The target was a KH type-2 domain-containing protein from Candidatus Lokiarchaeota archaeon.

Target sequence: MRRQLRVKKLLIIREEKTLLRLLYNFFPDPYVHDIRVHRNVYSGKIEIIVGFLSFVERGIAIGCRGEYIKAVNKLFEKNVSFGENKGFQVNIKCEVVKL

Starting minibinder: NIDEKELLDYKFPKKSSIVIELMLDDDGIYLFLLVKGTEVTVTIEEIKDKKDAFKVKVKMKNKNEELKEDIKKNLQEAFKKEGLNNVEIEVTYD

Here is the predicted structure of the unmutated complex.
Amino acid sequence: MRRQLRVKKLLIIREEKTLLRLLYNFFPDPYVHDIRVHRNVYSGKIEIIVGFLSFVERGIAIGCRGEYIKAVNKLFEKNVSFGENKGFQVNIKCEVVKL
Amino acid sequence: NIDEKELLDYKFPKKSSIVIELMLDDDGIYLFLLVKGTEVTVTIEEIKDKKDAFKVKVKMKNKNEELKEDIKKNLQEAFKKEGLNNVEIEVTYD
């Protein structure tokens, strides 16, 4: 028997012209230092790395037990396409920038 | 195909769409809204004494009857898709 559902997050996302601008809309509270992209050669997936200056900021970004970033990734998988490349998937990660 | 170095500059095609996504985990919901053509203010309240019951209020900054009905319809479908049938949806102008 599952527990009573609670409202965890409501996010109003503005339409943006570019992926970069859209990504910033998903992280309105913490300070995003940079956003980097690389391809994982073994999985073929694109990894989008959202960088923060501290573990506190990263913690805000991923949400309680990482639940927010998991929801963001599910949203992208379901609703965001990159032209005709429908199988093109991204994995969005939050990391602390290293010096 | 999109080069990873240029991915962040990828320009989405112009769309006049509403994206409403409801996601469940074990103990909660996330509601994401993208609405083109007006700014909206959204609130969700849990209805007291009724399991999995919610009241959703949307206030639109700009009058647009077609968009108003689309938002209401898309919200109804998003909750229905997840099996949440005790949802009251009110869309009004600010």

All structures and outcomes here were computed, with no assay behind them.

## Variant 1: E4L, F32M, L34G, E46I

These four binder mutations were predicted to be deleterious together. The binder's E4 and E46 had formed salt bridges with the target's R39 and R6, while F32 and L34 had lain against the target's I13 and its neighbours. Both charges and much hydrophobic bulk went at once, and no reliable complex emerged, so no single mutation could be blamed.

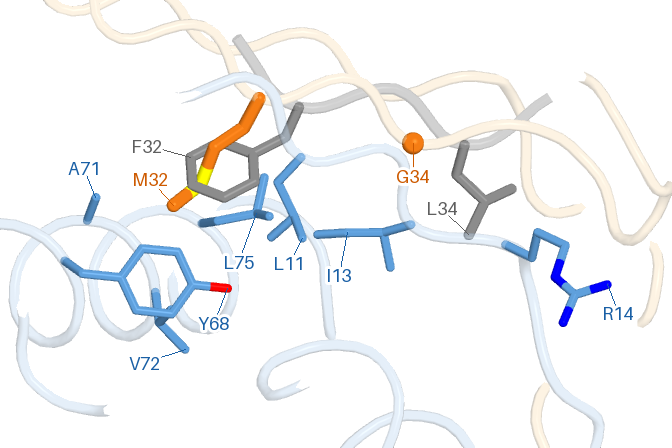
F32M and L34G near the target's L11, I13, Y68 and L75, with old side chains gray, new ones orange and target residues blue. The close-ups each come from a single predicted structure, whose polar contacts are dashed; the text goes by what most predictions agree on, which may be fewer bonds.

## Variant 2: K15H, D26M, K36M, F54L

Predicted affinity decreased with this set, also made from the starting design. The binder's K15 and D26 had only grazed the target, but K36 had rested against the target's E15, and F54 against its L5 and V7. The new binding mode was too uncertain to interpret.

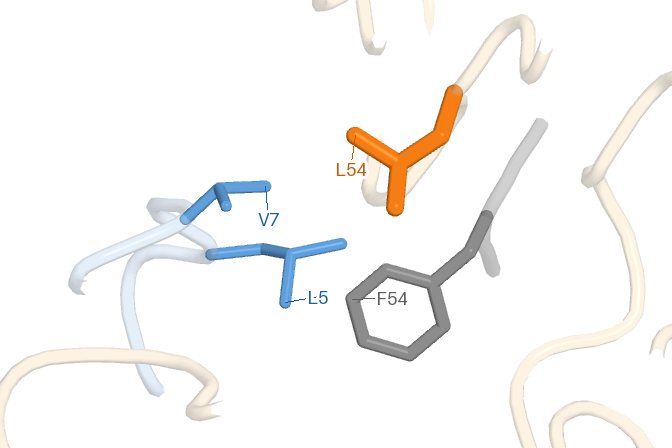
F54L beside the target's L5 and V7.

## Variant 3: D25E

D25E alone was predicted to be neutral. The aspartate had paired with the target's K8, close to the like charge of its E67. The longer glutamate reached the target's K74 instead, apparently trading one salt bridge for another of similar worth. The starting design was retained.

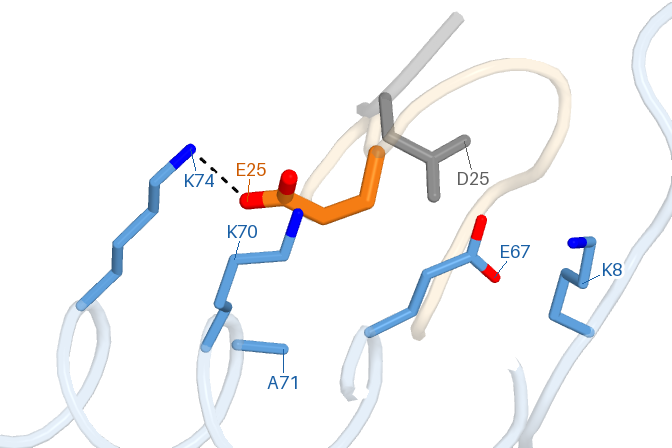
D25E among the target's K8, E67, K70 and K74.

## Variant 4: V40L

V40L left predicted affinity about the same and was not kept. The valine had sat against the target's I12, which leucine only brushed, suggesting that this contact contributed little.

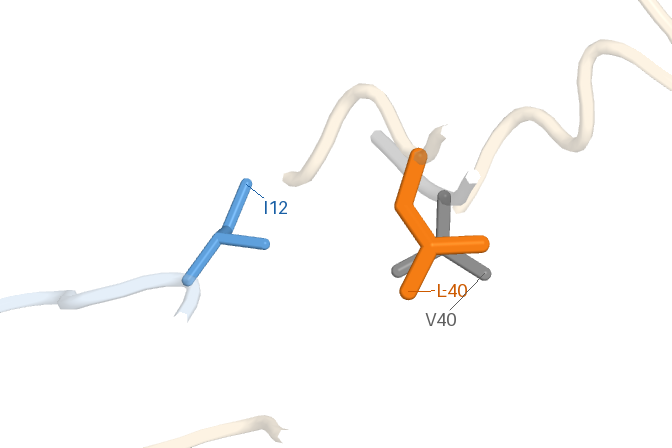
V40L beside the target's I12.

## Variant 5: F12Y, L33I, V35I, D52N

This combination was predicted to be beneficial and became the best design so far. In the binder's first strand, F12 had contacted the target's T18, L19, L22 and V80; tyrosine moved to the target's E15 and hydrogen-bonded to the backbone of its R14. In the third strand, I33 kept its backbone bonds to the target's L11 and I13, and I35 added new ones to I13 and E15. The binder's loop residue N52 extended its bonding from the target's L5 to R3 and Q4. Longer strand pairing may have helped, though no mutation was tested alone.

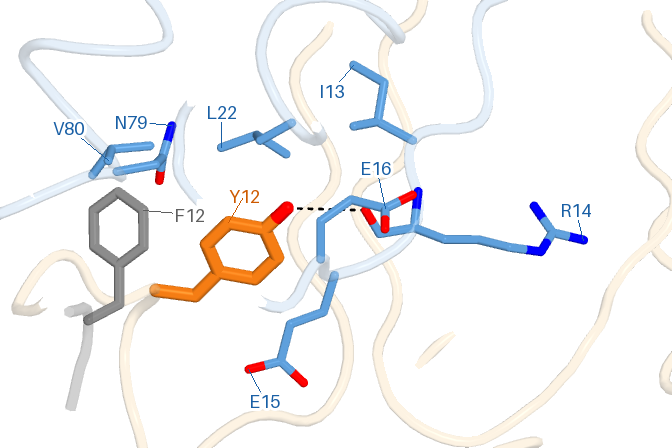
F12Y near the target's R14, E15, L22 and V80, with the old binder laid onto the new pose.

## Variant 6: F32W

F32W was predicted to be harmful and was dropped. This third-strand phenylalanine had nestled among the target's L11, Y68, A71 and L75. Tryptophan lost the Y68 contact, probably because its larger ring fitted this hydrophobic pocket less well.

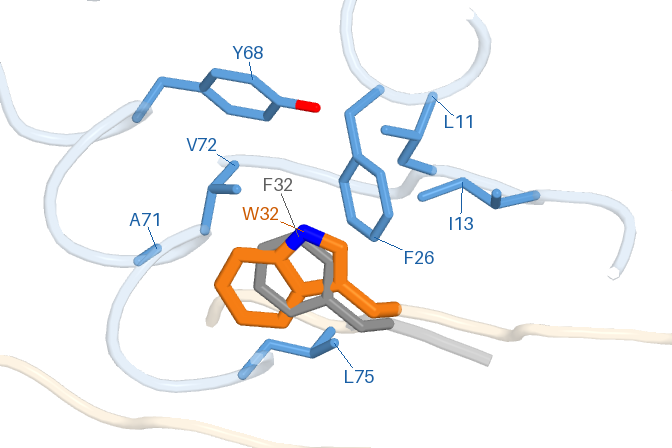
F32W among the target's L11, Y68, A71 and L75.

## Variant 7: K11E, D25E, K36E, F54Y

Together these mutations lowered predicted affinity and were discarded. The binder shifted, and position 11 lost its backbone pairing with the target's S81. The binder's E25 exchanged the target's K8 for K70 and K74, E36 drew back from the target's E15, and Y54 hydrogen-bonded to the backbone of the target's L5. Since D25E had earlier been harmless, the other mutations were likelier causes.

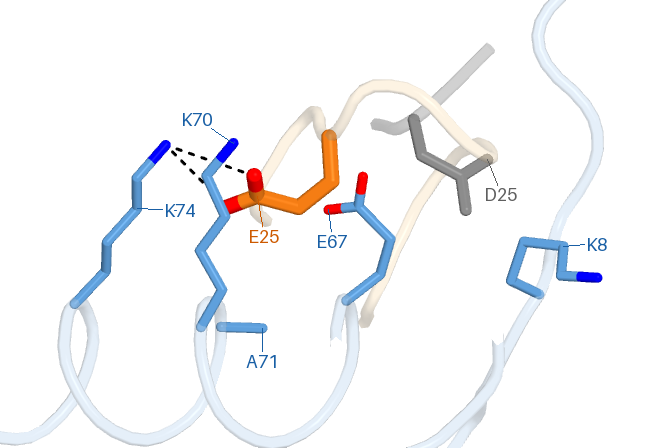
D25E near the target's K8, E67, K70 and K74.

## Variant 8: F54R

F54R was predicted to be strongly deleterious and was set aside. The phenylalanine, in the binder's fifth strand, had covered the target's L5 and V7. With arginine, the complex could not be modelled reliably; a charged group was presumably a poor partner for these aliphatic side chains.

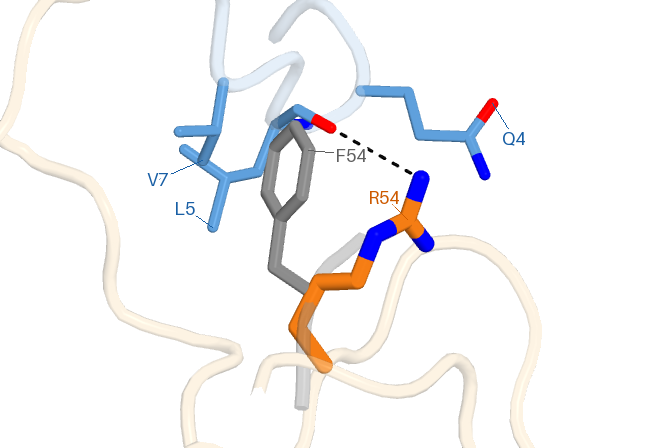
F54R beside the target's Q4, L5 and V7.

## Variant 9: P13R

Predicted affinity increased sharply with P13R, which became the best design so far. The loop proline had simply touched the target's N79. Arginine paired its backbone with N79, lay along the target's V80 and S81, and hydrogen-bonded to the backbone of its E77, K78 and V80. Proline lacks an amide hydrogen, so the gain plausibly came both from a new backbone donor and from a positive side chain capping the carbonyls at the end of the target's helix.

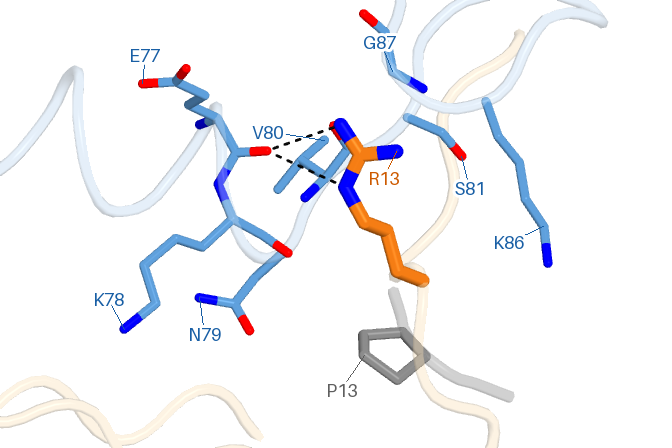
P13R beside the target's E77, K78, N79, V80 and S81.

## Variant 10: Y10G

Y10G was predicted to be deleterious and was not adopted. This first-strand tyrosine had spread over the target's T18, L19, L22 and V80 and hydrogen-bonded to the backbone of its E16. Glycine offered only backbone pairing with the target's L19, and the binder's K11 lost its bonds to the target's S81. The ring probably anchored this stretch.

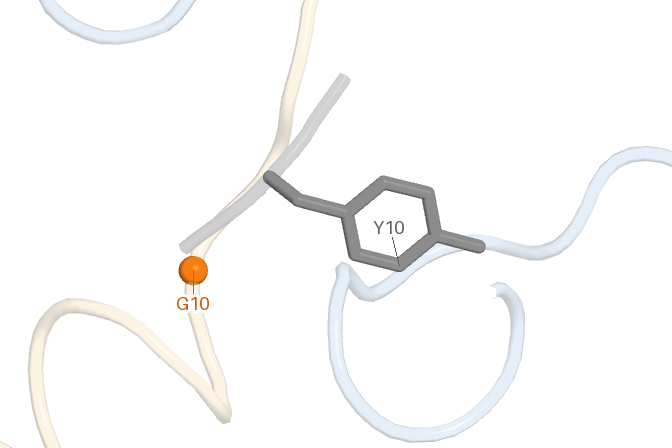
Y10G, with the old binder laid onto the new pose and no target residue near enough to draw.

## Variant 11: D9E, K11G, E46P, K57R

A large fall in predicted affinity ruled out this set. Binder positions 9 and 11 lost their backbone pairing with the target's G83 and S81. Proline at 46 gave up a salt bridge to the target's R6 and a hydrogen bond to its V7, while position 57 made no lasting contact in either form. Glycine and proline both tend to destabilize strands, which may have contributed.

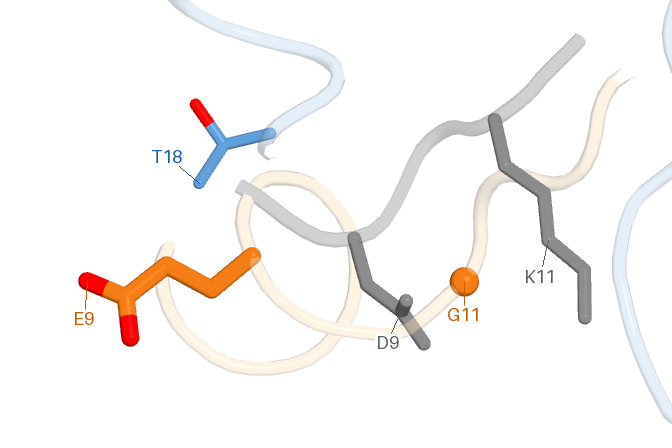
K11G and D9E with the target's T18, the old binder laid onto the new pose.

## Variant 12: V42L

V42L was predicted to be very harmful and was rejected. Both residues, in the binder's fourth strand, touched the target's L10 and I12, so the local contacts did not explain the result. Losses elsewhere, including that between the binder's I29 and the target's V7, hinted that the added bulk disturbed the fit.

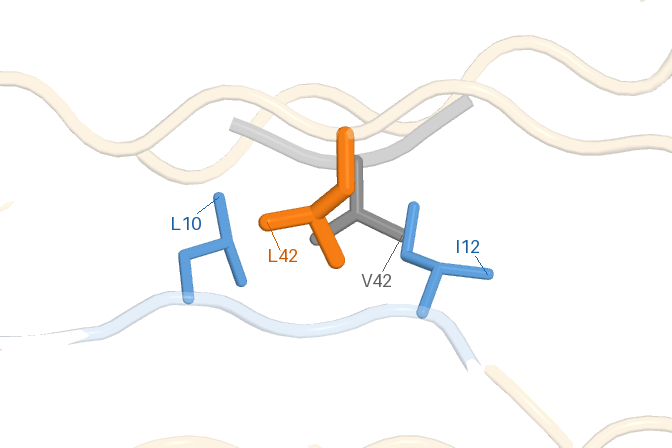
V42L against the target's L10 and I12.

## Variant 13: E6T, L8N, K11L, V42I

Predicted affinity decreased steeply, and these mutations were abandoned. The binder's T6 lost a salt bridge with the target's R39, while N8 and I42 kept their predecessors' partners. The binder's L11 retained only part of the bonding to the target's S81, and R13 lost its hydrogen bonds to the target's E77, K78 and V80. Enlarging position 42 was again a suspect, but only one of several.

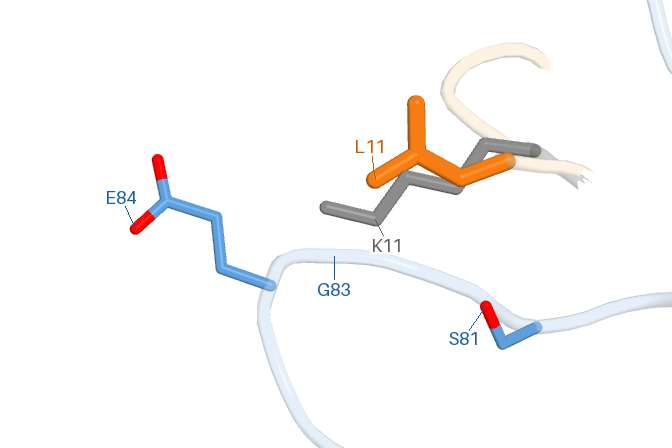
K11L near the target's S81, G83 and E84.

## Variant 14: D25E, L34I, V42A, I44L

These mutations were predicted to be helpful, giving a new best design so far. The binder's E25 left the target's K8 to lie along its helix and form a salt bridge with K74. Position 34 moved from the target's L75 to its I13 and E15. The binder's A42 touched only the target's L10, and L44 kept contact with V7 and L10. A smaller residue at 42 may have let the sheet settle closer, as the binder's I33 now reached the target's I12, but credit belonged to the group.

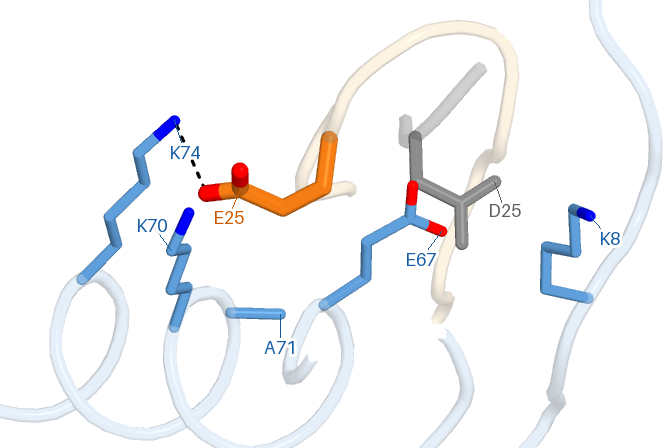
D25E beside the target's E67, K70, A71 and K74.

## Variant 15: M23I

M23I was predicted to be harmless but brought no gain and was not kept. In the binder's second strand, either hydrophobic residue rested on the target's A71, K74 and L75.

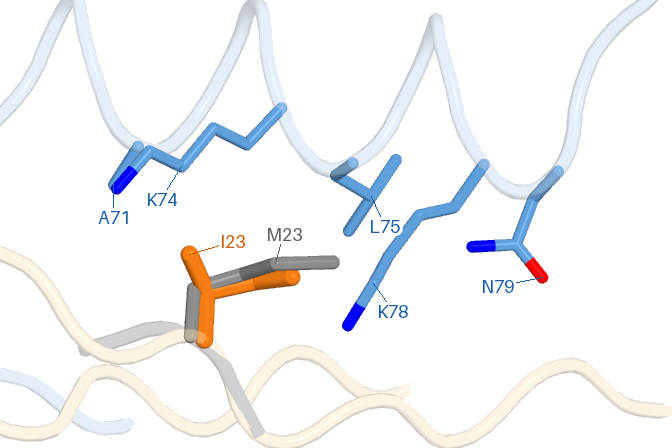
M23I against the target's A71, K74 and L75.

## Variant 16: E82Q

Predicted affinity was essentially unchanged by E82Q, which was not carried forward. This residue in the binder's second helix kept a backbone hydrogen bond to the target's R2, an interaction that needed no side-chain charge.

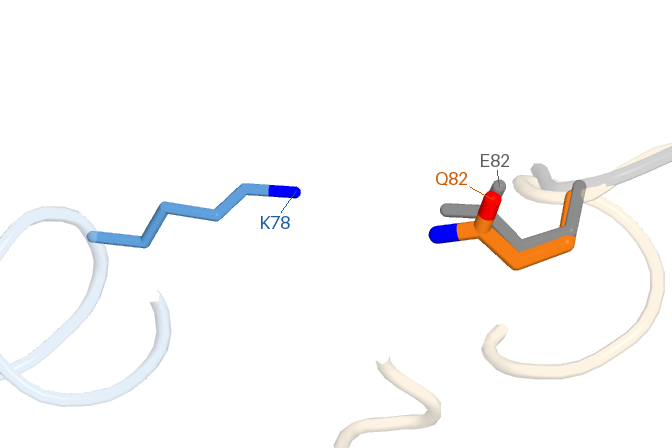
E82Q near the target's K78.

## Variant 17: E21D

E21D was predicted to be beneficial and became the best design so far. The second-strand glutamate had formed a salt bridge with the target's K78 and a hydrogen bond with its N79. Aspartate kept only the N79 interaction, while the binder's L8, Y10 and Y12 gained contacts with the target's L19, E16 and E15, respectively. The shorter side chain may have allowed a better overall fit that outweighed the lost ion pair.

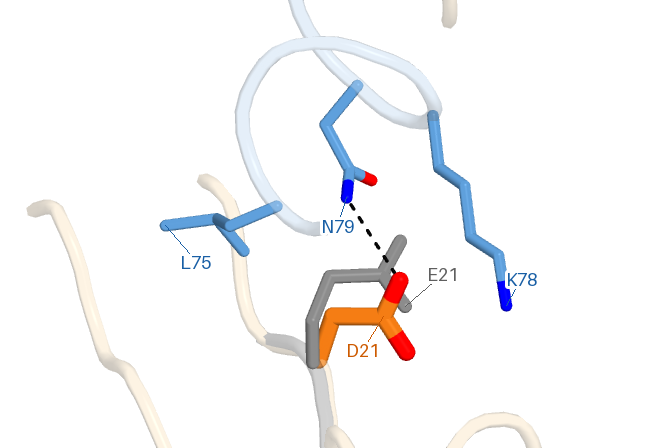
E21D near the target's L75, K78 and N79.

## Variant 18: D21Q

D21Q decreased predicted affinity and was dropped. Glutamine still hydrogen-bonded to the target's N79 and now touched its L75, but the binder's M23 lost L75, and L8 lost its pairing with the target's L19. Since glutamate had also trailed aspartate, length seemed a likelier cause than charge alone.

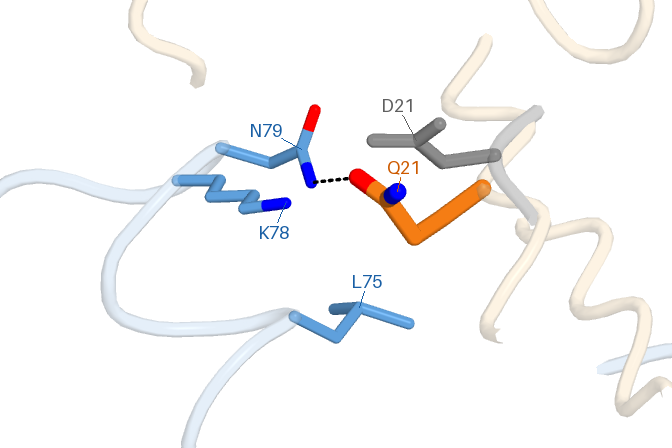
D21Q near the target's L75, K78 and N79.

## Variant 19: I34A

I34A was predicted to be severely deleterious and was discarded. Isoleucine had spanned the target's I13, E15 and F26, whereas alanine reached only I13, and the binder's Y12 also lost the target's E15. The methyl group probably left a hydrophobic hollow unfilled.

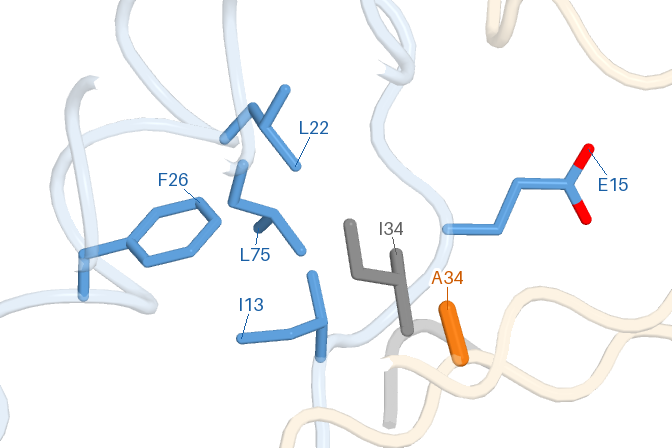
I34A among the target's I13, E15, L22 and F26.

## The resulting design

The best design overall was variant 17, carrying F12Y, P13R, E21D, D25E, L33I, L34I, V35I, V42A, I44L and D52N. Its interface was confidently modelled, and its predicted affinity was far above that of the start.

Final sequence: NIDEKELLDYKYRKKSSIVIDLMLEDDGIYLFIIIKGTEVTATLEEIKDKKNAFKVKVKMKNKNEELKEDIKKNLQEAFKKEGLNNVEIEVTYD

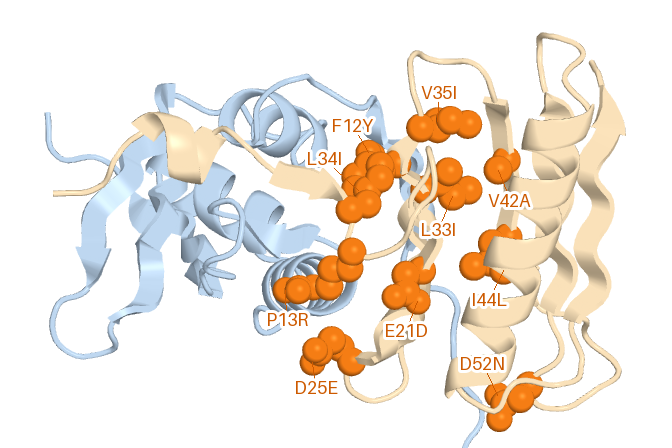
The final complex, with the target pale blue, the binder pale orange and side chains that differ from the start as orange spheres.

The predictions favored a binder whose residues 29 to 35 paired backbone to backbone with the target from R6 to E15. Along that strand, they favored phenylalanine at 32, between the target's L11 and helix, and a sizeable aliphatic residue at 34, against its I13 and F26. Tyrosine at binder position 10 covered the target's L19, L22 and V80, and phenylalanine at 54 met its V7.

The preferred polar residues were arginine at binder position 13, for the backbone at the end of the target's helix, and aspartate at 21, for its N79. Positions 23, 25, 40 and 82 tolerated conservative changes. The predictions disfavored enlarging 21, 32 or 42, stripping the side chain from 10 or 34, placing arginine at 54, and combinations that weakened backbone pairing with the target's S81.